The surface covered by the binder was a mostly helical stretch of the bacterial RNA polymerase sigma factor SigV, where hydrophobic side chains lay among lysines, arginines and serines. All structures and outcomes here were computed, and no binding was measured in the laboratory.

Target sequence: MIMNVYLVYQKYNKDFVSFAKSITYNEDRAVDLVQDTYVAALEREEIFANMNEYQIKGWFFTTIKNKNIDNIRKQAKLTYLENDEIFEGYGDFEESAVIRILLEKLPPNNRRVLLLKYKMSLNSSEIGKILGISPSTVRSRLSASLKILKNRLWEE

Starting binder: DDDDDDDEEKLKRYIRKMEELLEELEKLKEEGTDDLDEVDDLADEMLSVLLEMIYNVDDDEDRKYAKEVRRILDEFIEVYDELFKEIERRER

Predicted starting complex, target first:
Amino acid sequence: MIMNVYLVYQKYNKDFVSFAKSITYNEDRAVDLVQDTYVAALEREEIFANMNEYQIKGWFFTTIKNKNIDNIRKQAKLTYLENDEIFEGYGDFEESAVIRILLEKLPPNNRRVLLLKYKMSLNSSEIGKILGISPSTVRSRLSASLKILKNRLWEE
Amino acid sequence: DDDDDDDEEKLKRYIRKMEELLEELEKLKEEGTDDLDEVDDLADEMLSVLLEMIYNVDDDEDRKYAKEVRRILDEFIEVYDELFKEIERRER
């Protein structure tokens, strides 16, 4: 049980940190957020007893998202953040070879939206809250990503 | 995994699914939908189908159906963008 949570944390740590960097706008906060999520997993080991590796991974992303939403609300009282710099720490996502190949071909901003849609099944409003951008921007980035994928079908 | 015999059938299944997603999106446009979650779900499914198709189907098979896939994607993207513009107008 706990070994599975540890293995998921270790195997996907880069993906968790990359995701957290994309939504916290701060590398140190991203590392802390991922570590806080692992601590939360250890405190609630019983919920993972019947989960497979991918369900545990999904729980990590969801929990990182929820913790960051709380941080965004606190930060929104103090400052407004422009979203362009949220994307600087975009790292590799190693869930599958297909995802990795396509993500390498996309602009970082679009890649982040695709990660959240593909891996977390989030709608544009939820992604916007996580990334600190409008739902309109999320939808625009998805549309641009589909256009890029369309063009890649021929360049193989 | 499944190799040569499945690739053309896999591609045809992906294309049929893409057509279904386009038809659903066109239906939402004709109905004048305000349900953005449903539109987002269709876009998410289209993305998933594209990713699976690109990974699972050889380049030669992709070229056989390239024109149809591009047509479906162009139409889907156009309808999606039009609904997106309508949403922006309503937010005002």

The binder met this surface with its second and third helices. Below, residues numbered up to 92 belong to the binder, and higher numbers to the target. Each mutant was built from, and compared with, the incumbent, meaning the best design so far.

The first mutant combined A43S, Y55W and E91K. Ala43 had rested on the target's Leu142 and Tyr55 on Val98, while Glu91 had no steady partner. With these swaps, the binder was predicted to bind far worse, and the starting design stayed. No reliable complex emerged. A hydroxyl beside leucine or an oversized ring may have been responsible.

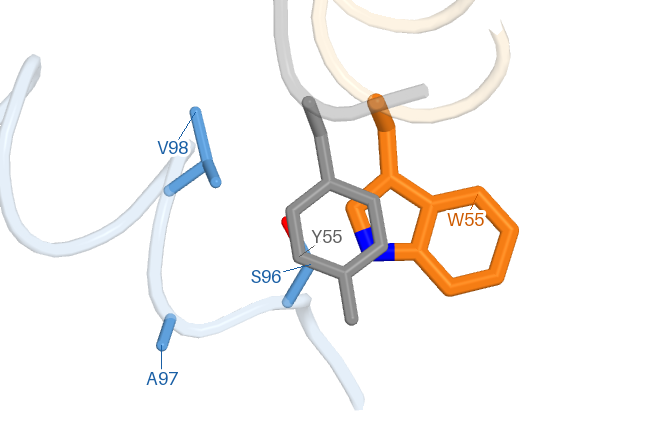
Y55W near Ser96, Ala97 and Val98, with the old side chain gray, the new one orange and target residues blue. In every panel, a dashed line is a polar contact in that particular model; the text counts only contacts that most of the models share.

Next came L36I, D62R and F84R. Leu36 had touched Arg139, Asp62 had grazed Trp154, and Phe84 had covered Ser136, Arg139 and Ser140. Predicted binding improved greatly, making this the incumbent. Ile36 kept its contact, Arg62 brushed Leu153, Arg84 lay against Arg139 and Ser140, and the binder's Glu88 gained a salt bridge to Arg139. That polar patch may have suited arginine better than phenylalanine, though no swap was isolated.

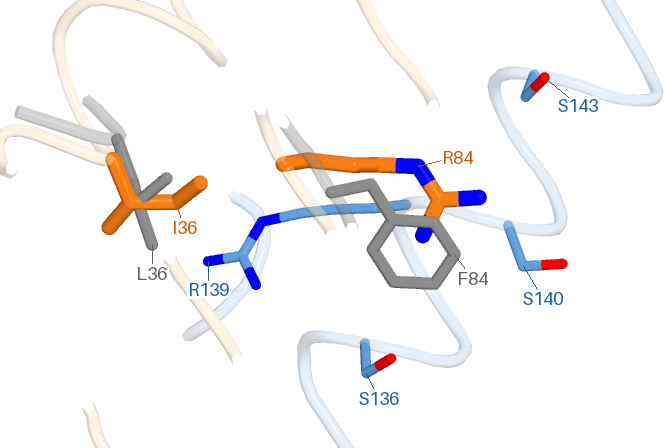
F84R and L36I with Ser136, Arg139, Ser140 and Ser143.

L51V, I54L, D74Q and R84Q followed. Leu51 had touched Ile99 and Tyr118, Ile54 had met Leu102 and Leu153, Asp74 had paired with Lys150, and Arg84 had adjoined Arg139 and Ser140. The variant was computed to be highly detrimental and was dropped. Val51 and Leu54 kept their partners, but Gln74 traded the salt bridge for a hydrogen bond, Gln84 hydrogen-bonded to Arg139 while losing Ser140, and Leu47 left Leu146. Weaker charge pairing and looser packing were plausible causes.

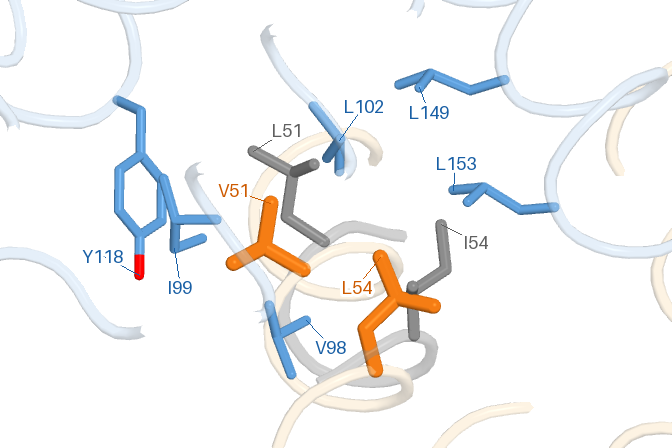
I54L and L51V among Val98, Ile99, Leu102, Tyr118, Leu149 and Leu153.

D59L changed an aspartate, early in the third helix, that had only skimmed Glu156. With this swap, the binder was expected to bind better, and Leu59 was kept. It lay against Trp154, Glu155 and Glu156, while Arg62 and Arg63 gained hydrogen bonds to the backbone of Leu153 and Trp154, respectively. Leucine probably covered the tryptophan while removing an acid from an acidic neighborhood.

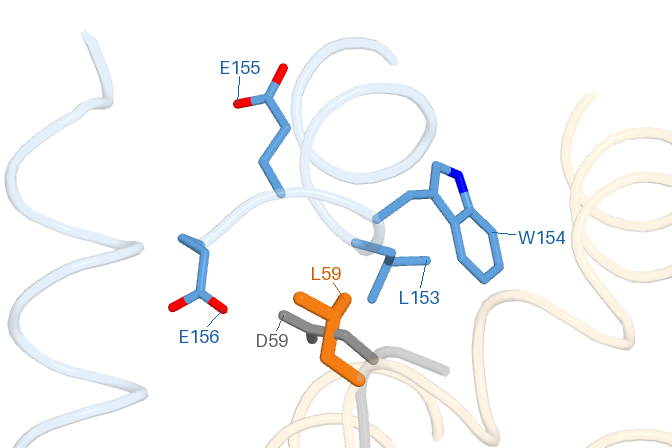
D59L beside Leu153, Trp154, Glu155 and Glu156.

V69R, L73N and R84H altered the residues facing Trp154, Lys150 and the Arg139–Ser140 pair, respectively. Predicted binding worsened sharply, so the incumbent stood. The complex could not be modelled with confidence. Making two hydrophobic positions polar may have disrupted packing, but His84 could also have contributed.

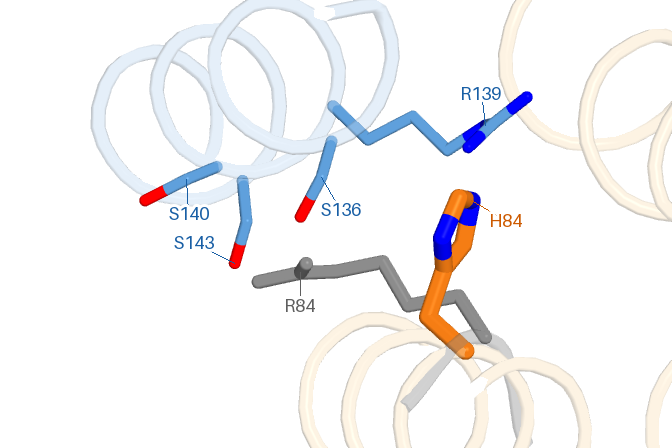
R84H overlaid on the incumbent's pose, with Ser136, Arg139, Ser140 and Ser143.

A66E replaced an alanine resting against Trp154. The variant was computed to be inconsequential and was not kept. Glu66 still touched the ring, suggesting room there for a longer side chain.

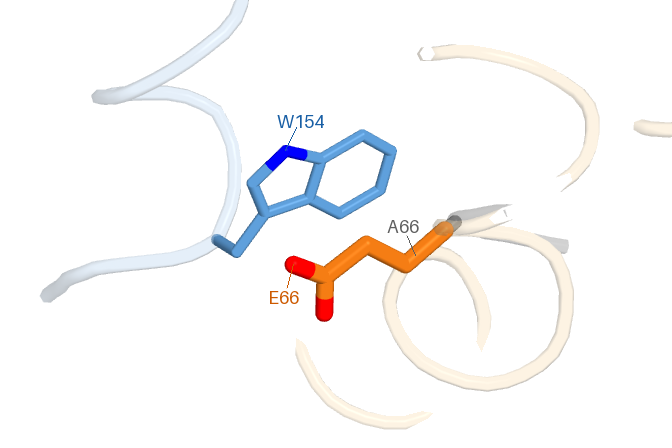
A66E next to Trp154.

A66E returned alongside D1N, R71E and D81N. Ala66 had touched Trp154, Asp1 and Arg71 had no steady partners, and Asp81 had bonded to Ser143 and Lys147. The binder was predicted to bind about equally well, leaving the incumbent in place. Asn81 kept the Ser143 hydrogen bond but lost the Lys147 salt bridge, which therefore seemed dispensable in this combination.

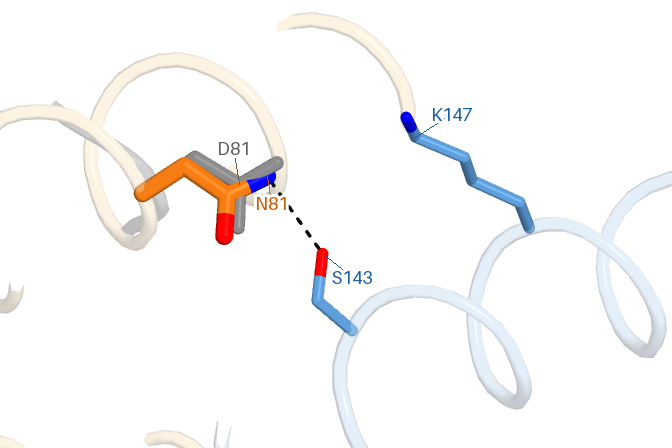
D81N with Ser143 and Lys147.

Y55K and A66K placed lysines where Tyr55 had by then been touching Ser96 and Ile99, and Ala66 had met Trp154. Predicted binding improved, and both swaps were carried forward. Lys55 lay on Ile99 and Lys66 on Trp154. Elsewhere, Glu52 gained a hydrogen bond to Tyr118, Leu47 reached Leu142, and Arg70 bonded to the Lys150 backbone. Flexible lysine stems may have let the helices settle more snugly.

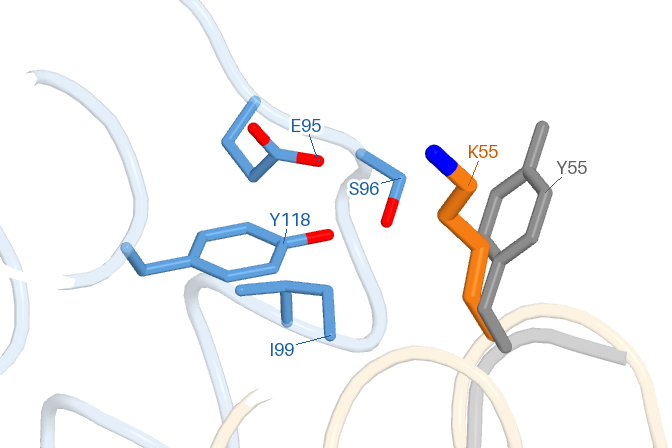
Y55K near Glu95, Ser96, Ile99 and Tyr118.

R70Q replaced an arginine that had touched Lys150 and Trp154 and hydrogen-bonded to Asn151 and the Lys150 backbone. The computed effect was negligible, and the swap was set aside. Gln70 kept the packing and the backbone bond. Losing the Asn151 bond perhaps offset the relief of separating two positive charges.

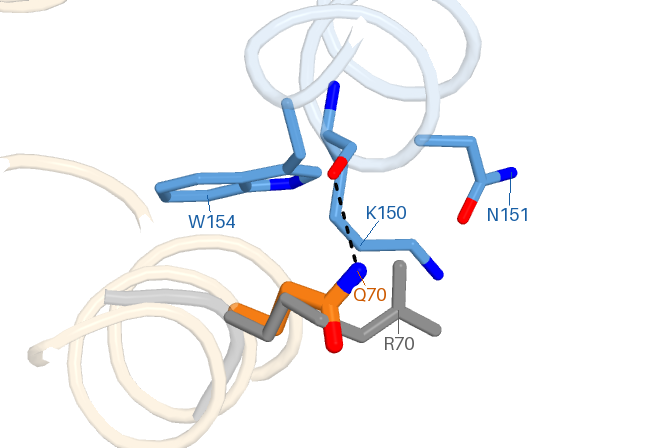
R70Q with Lys150, Asn151 and Trp154.

Another mutant carried L50D, R63L, R70M and D74N. Leu50 had lightly touched Leu146 and Leu153, Arg63 and Arg70 had bonded to the backbone of Trp154 and Lys150, respectively, and Asp74 had paired with Lys150. The binder was predicted to bind far worse, and the swaps were discarded. No dependable binding arrangement was found. Placing a charge among leucines while removing polar anchors probably cost too much.

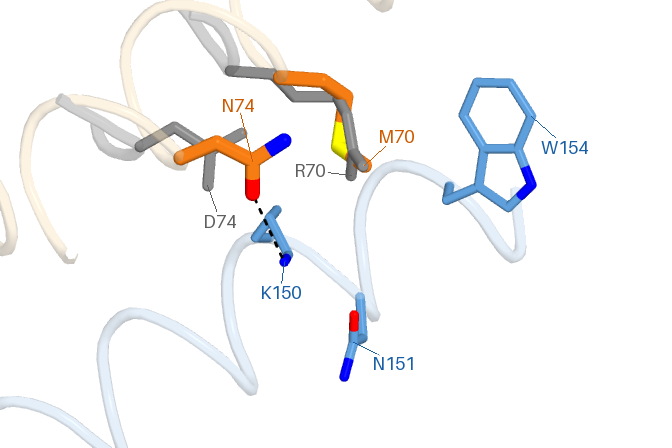
R70M and D74N near Lys150, Asn151 and Trp154.

L11M and E24K changed first-helix residues without steady target contacts, while K66E reversed a charge beside Trp154. Predicted binding held steady, and the incumbent remained. Glu66 still touched Trp154, Leu50 reached Leu149, and Arg70 withdrew from Lys150. Charge at position 66 appeared to matter little, hinting that Y55K had supplied more of the earlier gain.

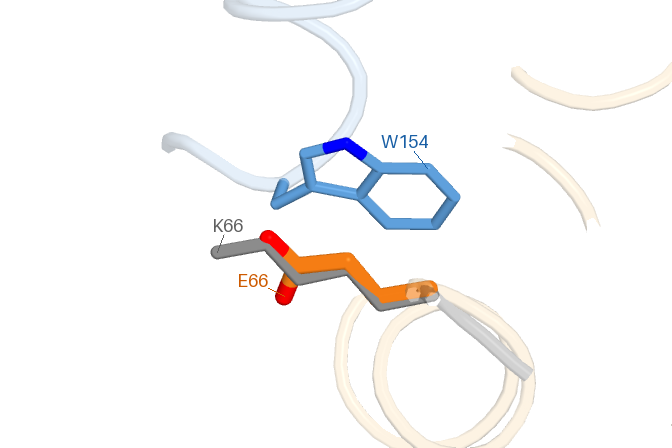
K66E beside Trp154.

G32N, M46F, I54V and R70Q were tried together. Gly32 and Met46 had lacked steady partners, Ile54 had touched Val98, Ile99, Leu102 and Leu153, and Arg70 had engaged Lys150, Asn151 and Trp154. The variant was computed to be beneficial and became the incumbent. Val54 gave up Leu153, Gln70 gave up Asn151, and Asn32 and Phe46 stayed off the target. Leu146 now met Leu73 instead of Leu47, and Tyr80 reached Leu142. R70Q alone had been neutral, so repacking involving the other swaps was a possible explanation.

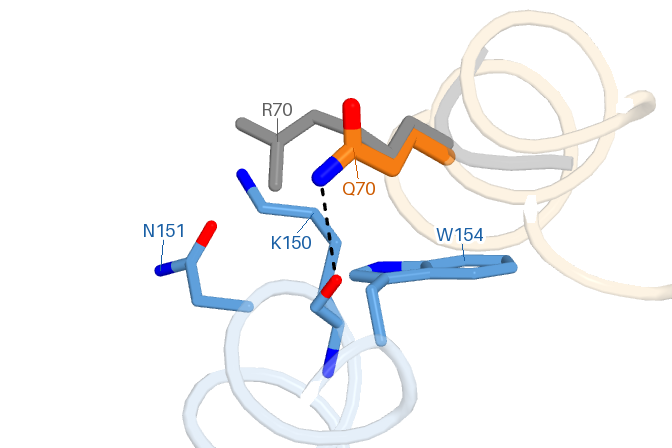
R70Q alongside Lys150, Asn151 and Trp154.

D40K, R84L and E88L changed residues around Arg139. Asp40 and Glu88 had formed salt bridges to it, Glu88 had also bonded to Ser136, and Arg84 had touched Arg139 and Ser140. The binder was expected to bind far worse, and none was kept. Both bridges vanished: Lys40 lay against Ser124 and Arg139, Leu88 lost steady contact, and Leu84 lost Ser140. The target's arginine probably needed acidic partners.

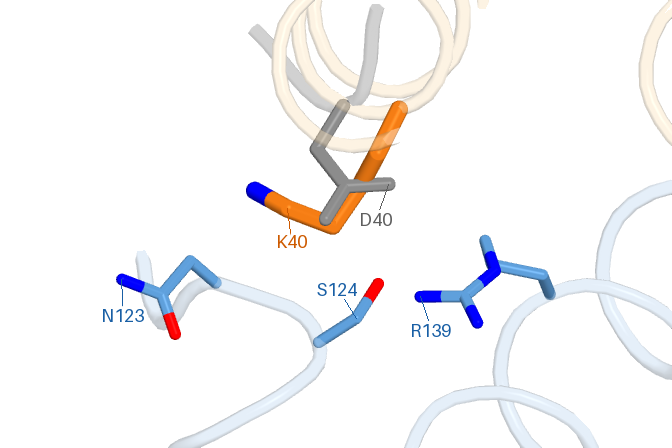
D40K with Asn123, Ser124 and Arg139.

I36F, L59V, Y80R and D81S came next. Ile36 had touched Arg139, Leu59 had spanned Trp154 to Glu156, Tyr80 had covered Arg139, Leu142 and Ser143, and Asp81 had bonded to Ser143 and Lys147. Predicted binding worsened, so the incumbent held. Phe36 kept its contact and Arg80 hydrogen-bonded to Ser143 and the Arg139 backbone, but Val59 lost Glu155, Ser81 disengaged, and Glu88 lost its salt bridge. These losses apparently outweighed the new bonds.

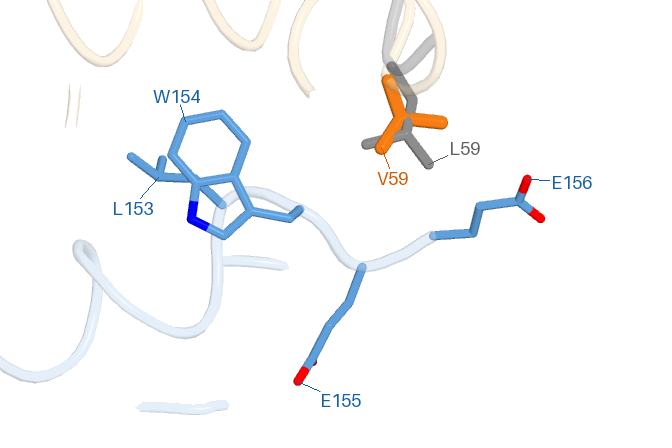
L59V near Leu153, Trp154, Glu155 and Glu156.

E19R, K66G, Y80F and R84W formed a further mutant. Glu19 had no steady partner, Lys66 had touched Trp154, Tyr80 had covered Arg139, Leu142 and Ser143, and Arg84 had met Arg139 and Ser140. The variant was computed to be detrimental and was dropped. Gly66 hardly reached Trp154, Phe80 retained only Ser143, Trp84 retained only Arg139, and Ile36 and Asp40 both left Arg139. That patch may have loosened, and glycine can also destabilize a helix.

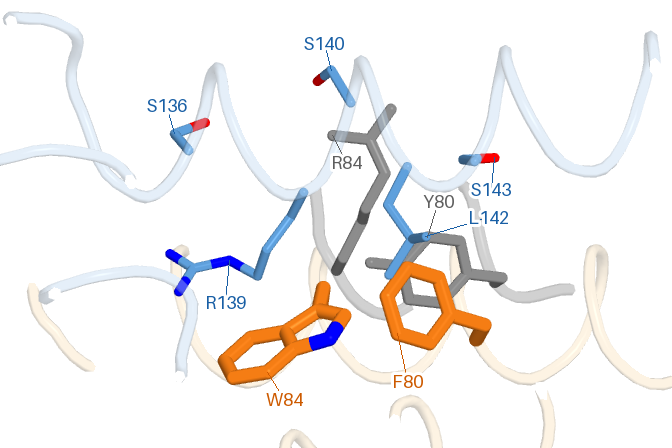
Y80F and R84W with Ser136, Arg139, Ser140, Leu142 and Ser143.

The best design overall carried G32N, L36I, M46F, I54V, Y55K, D59L, D62R, A66K, R70Q and F84R. Its interface was modelled with confidence, and it was predicted to bind far better than the start.

Final binder: DDDDDDDEEKLKRYIRKMEELLEELEKLKEENTDDIDEVDDLADEFLSVLLEMVKNVDLDERRKYKKEVQRILDEFIEVYDELRKEIERRER

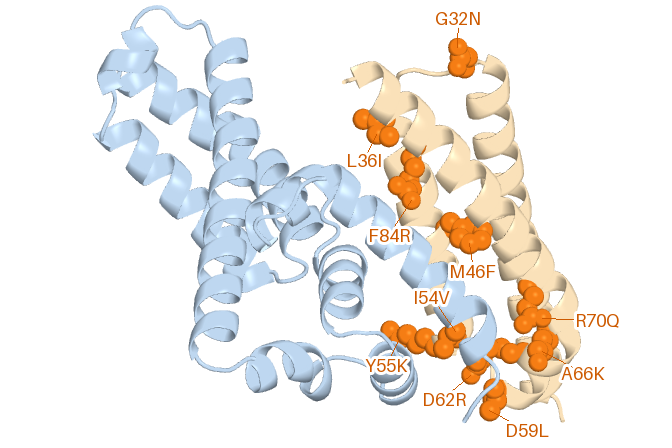
The final complex, with the target pale blue, the binder pale orange and side chains that differ from the start as orange spheres.

The predictions favored a hydrophobic middle with polar anchors around it. The binder's Leu47, Leu51, Val54, Leu73 and Ile77 covered the target's nonpolar surface. Around Trp154, leucine at 59 was the only isolated gain, supported by Val69 and by backbone hydrogen bonds from Arg62 and Arg63. The target's Arg139 was best served by acids at 40 and 88, with Tyr80 and Arg84 alongside, while Asp44 and Asp74 paired with Lys117 and Lys150. Position 66 accepted either charge, 70 accepted arginine or glutamine, and 81 tolerated asparagine.

The predictions argued against polar side chains at 50, 69 and 73, removing the acids facing Arg139 or Lys150, and replacing Tyr80 or Arg84. Those warnings all came from combined swaps, so no single change could be blamed with certainty.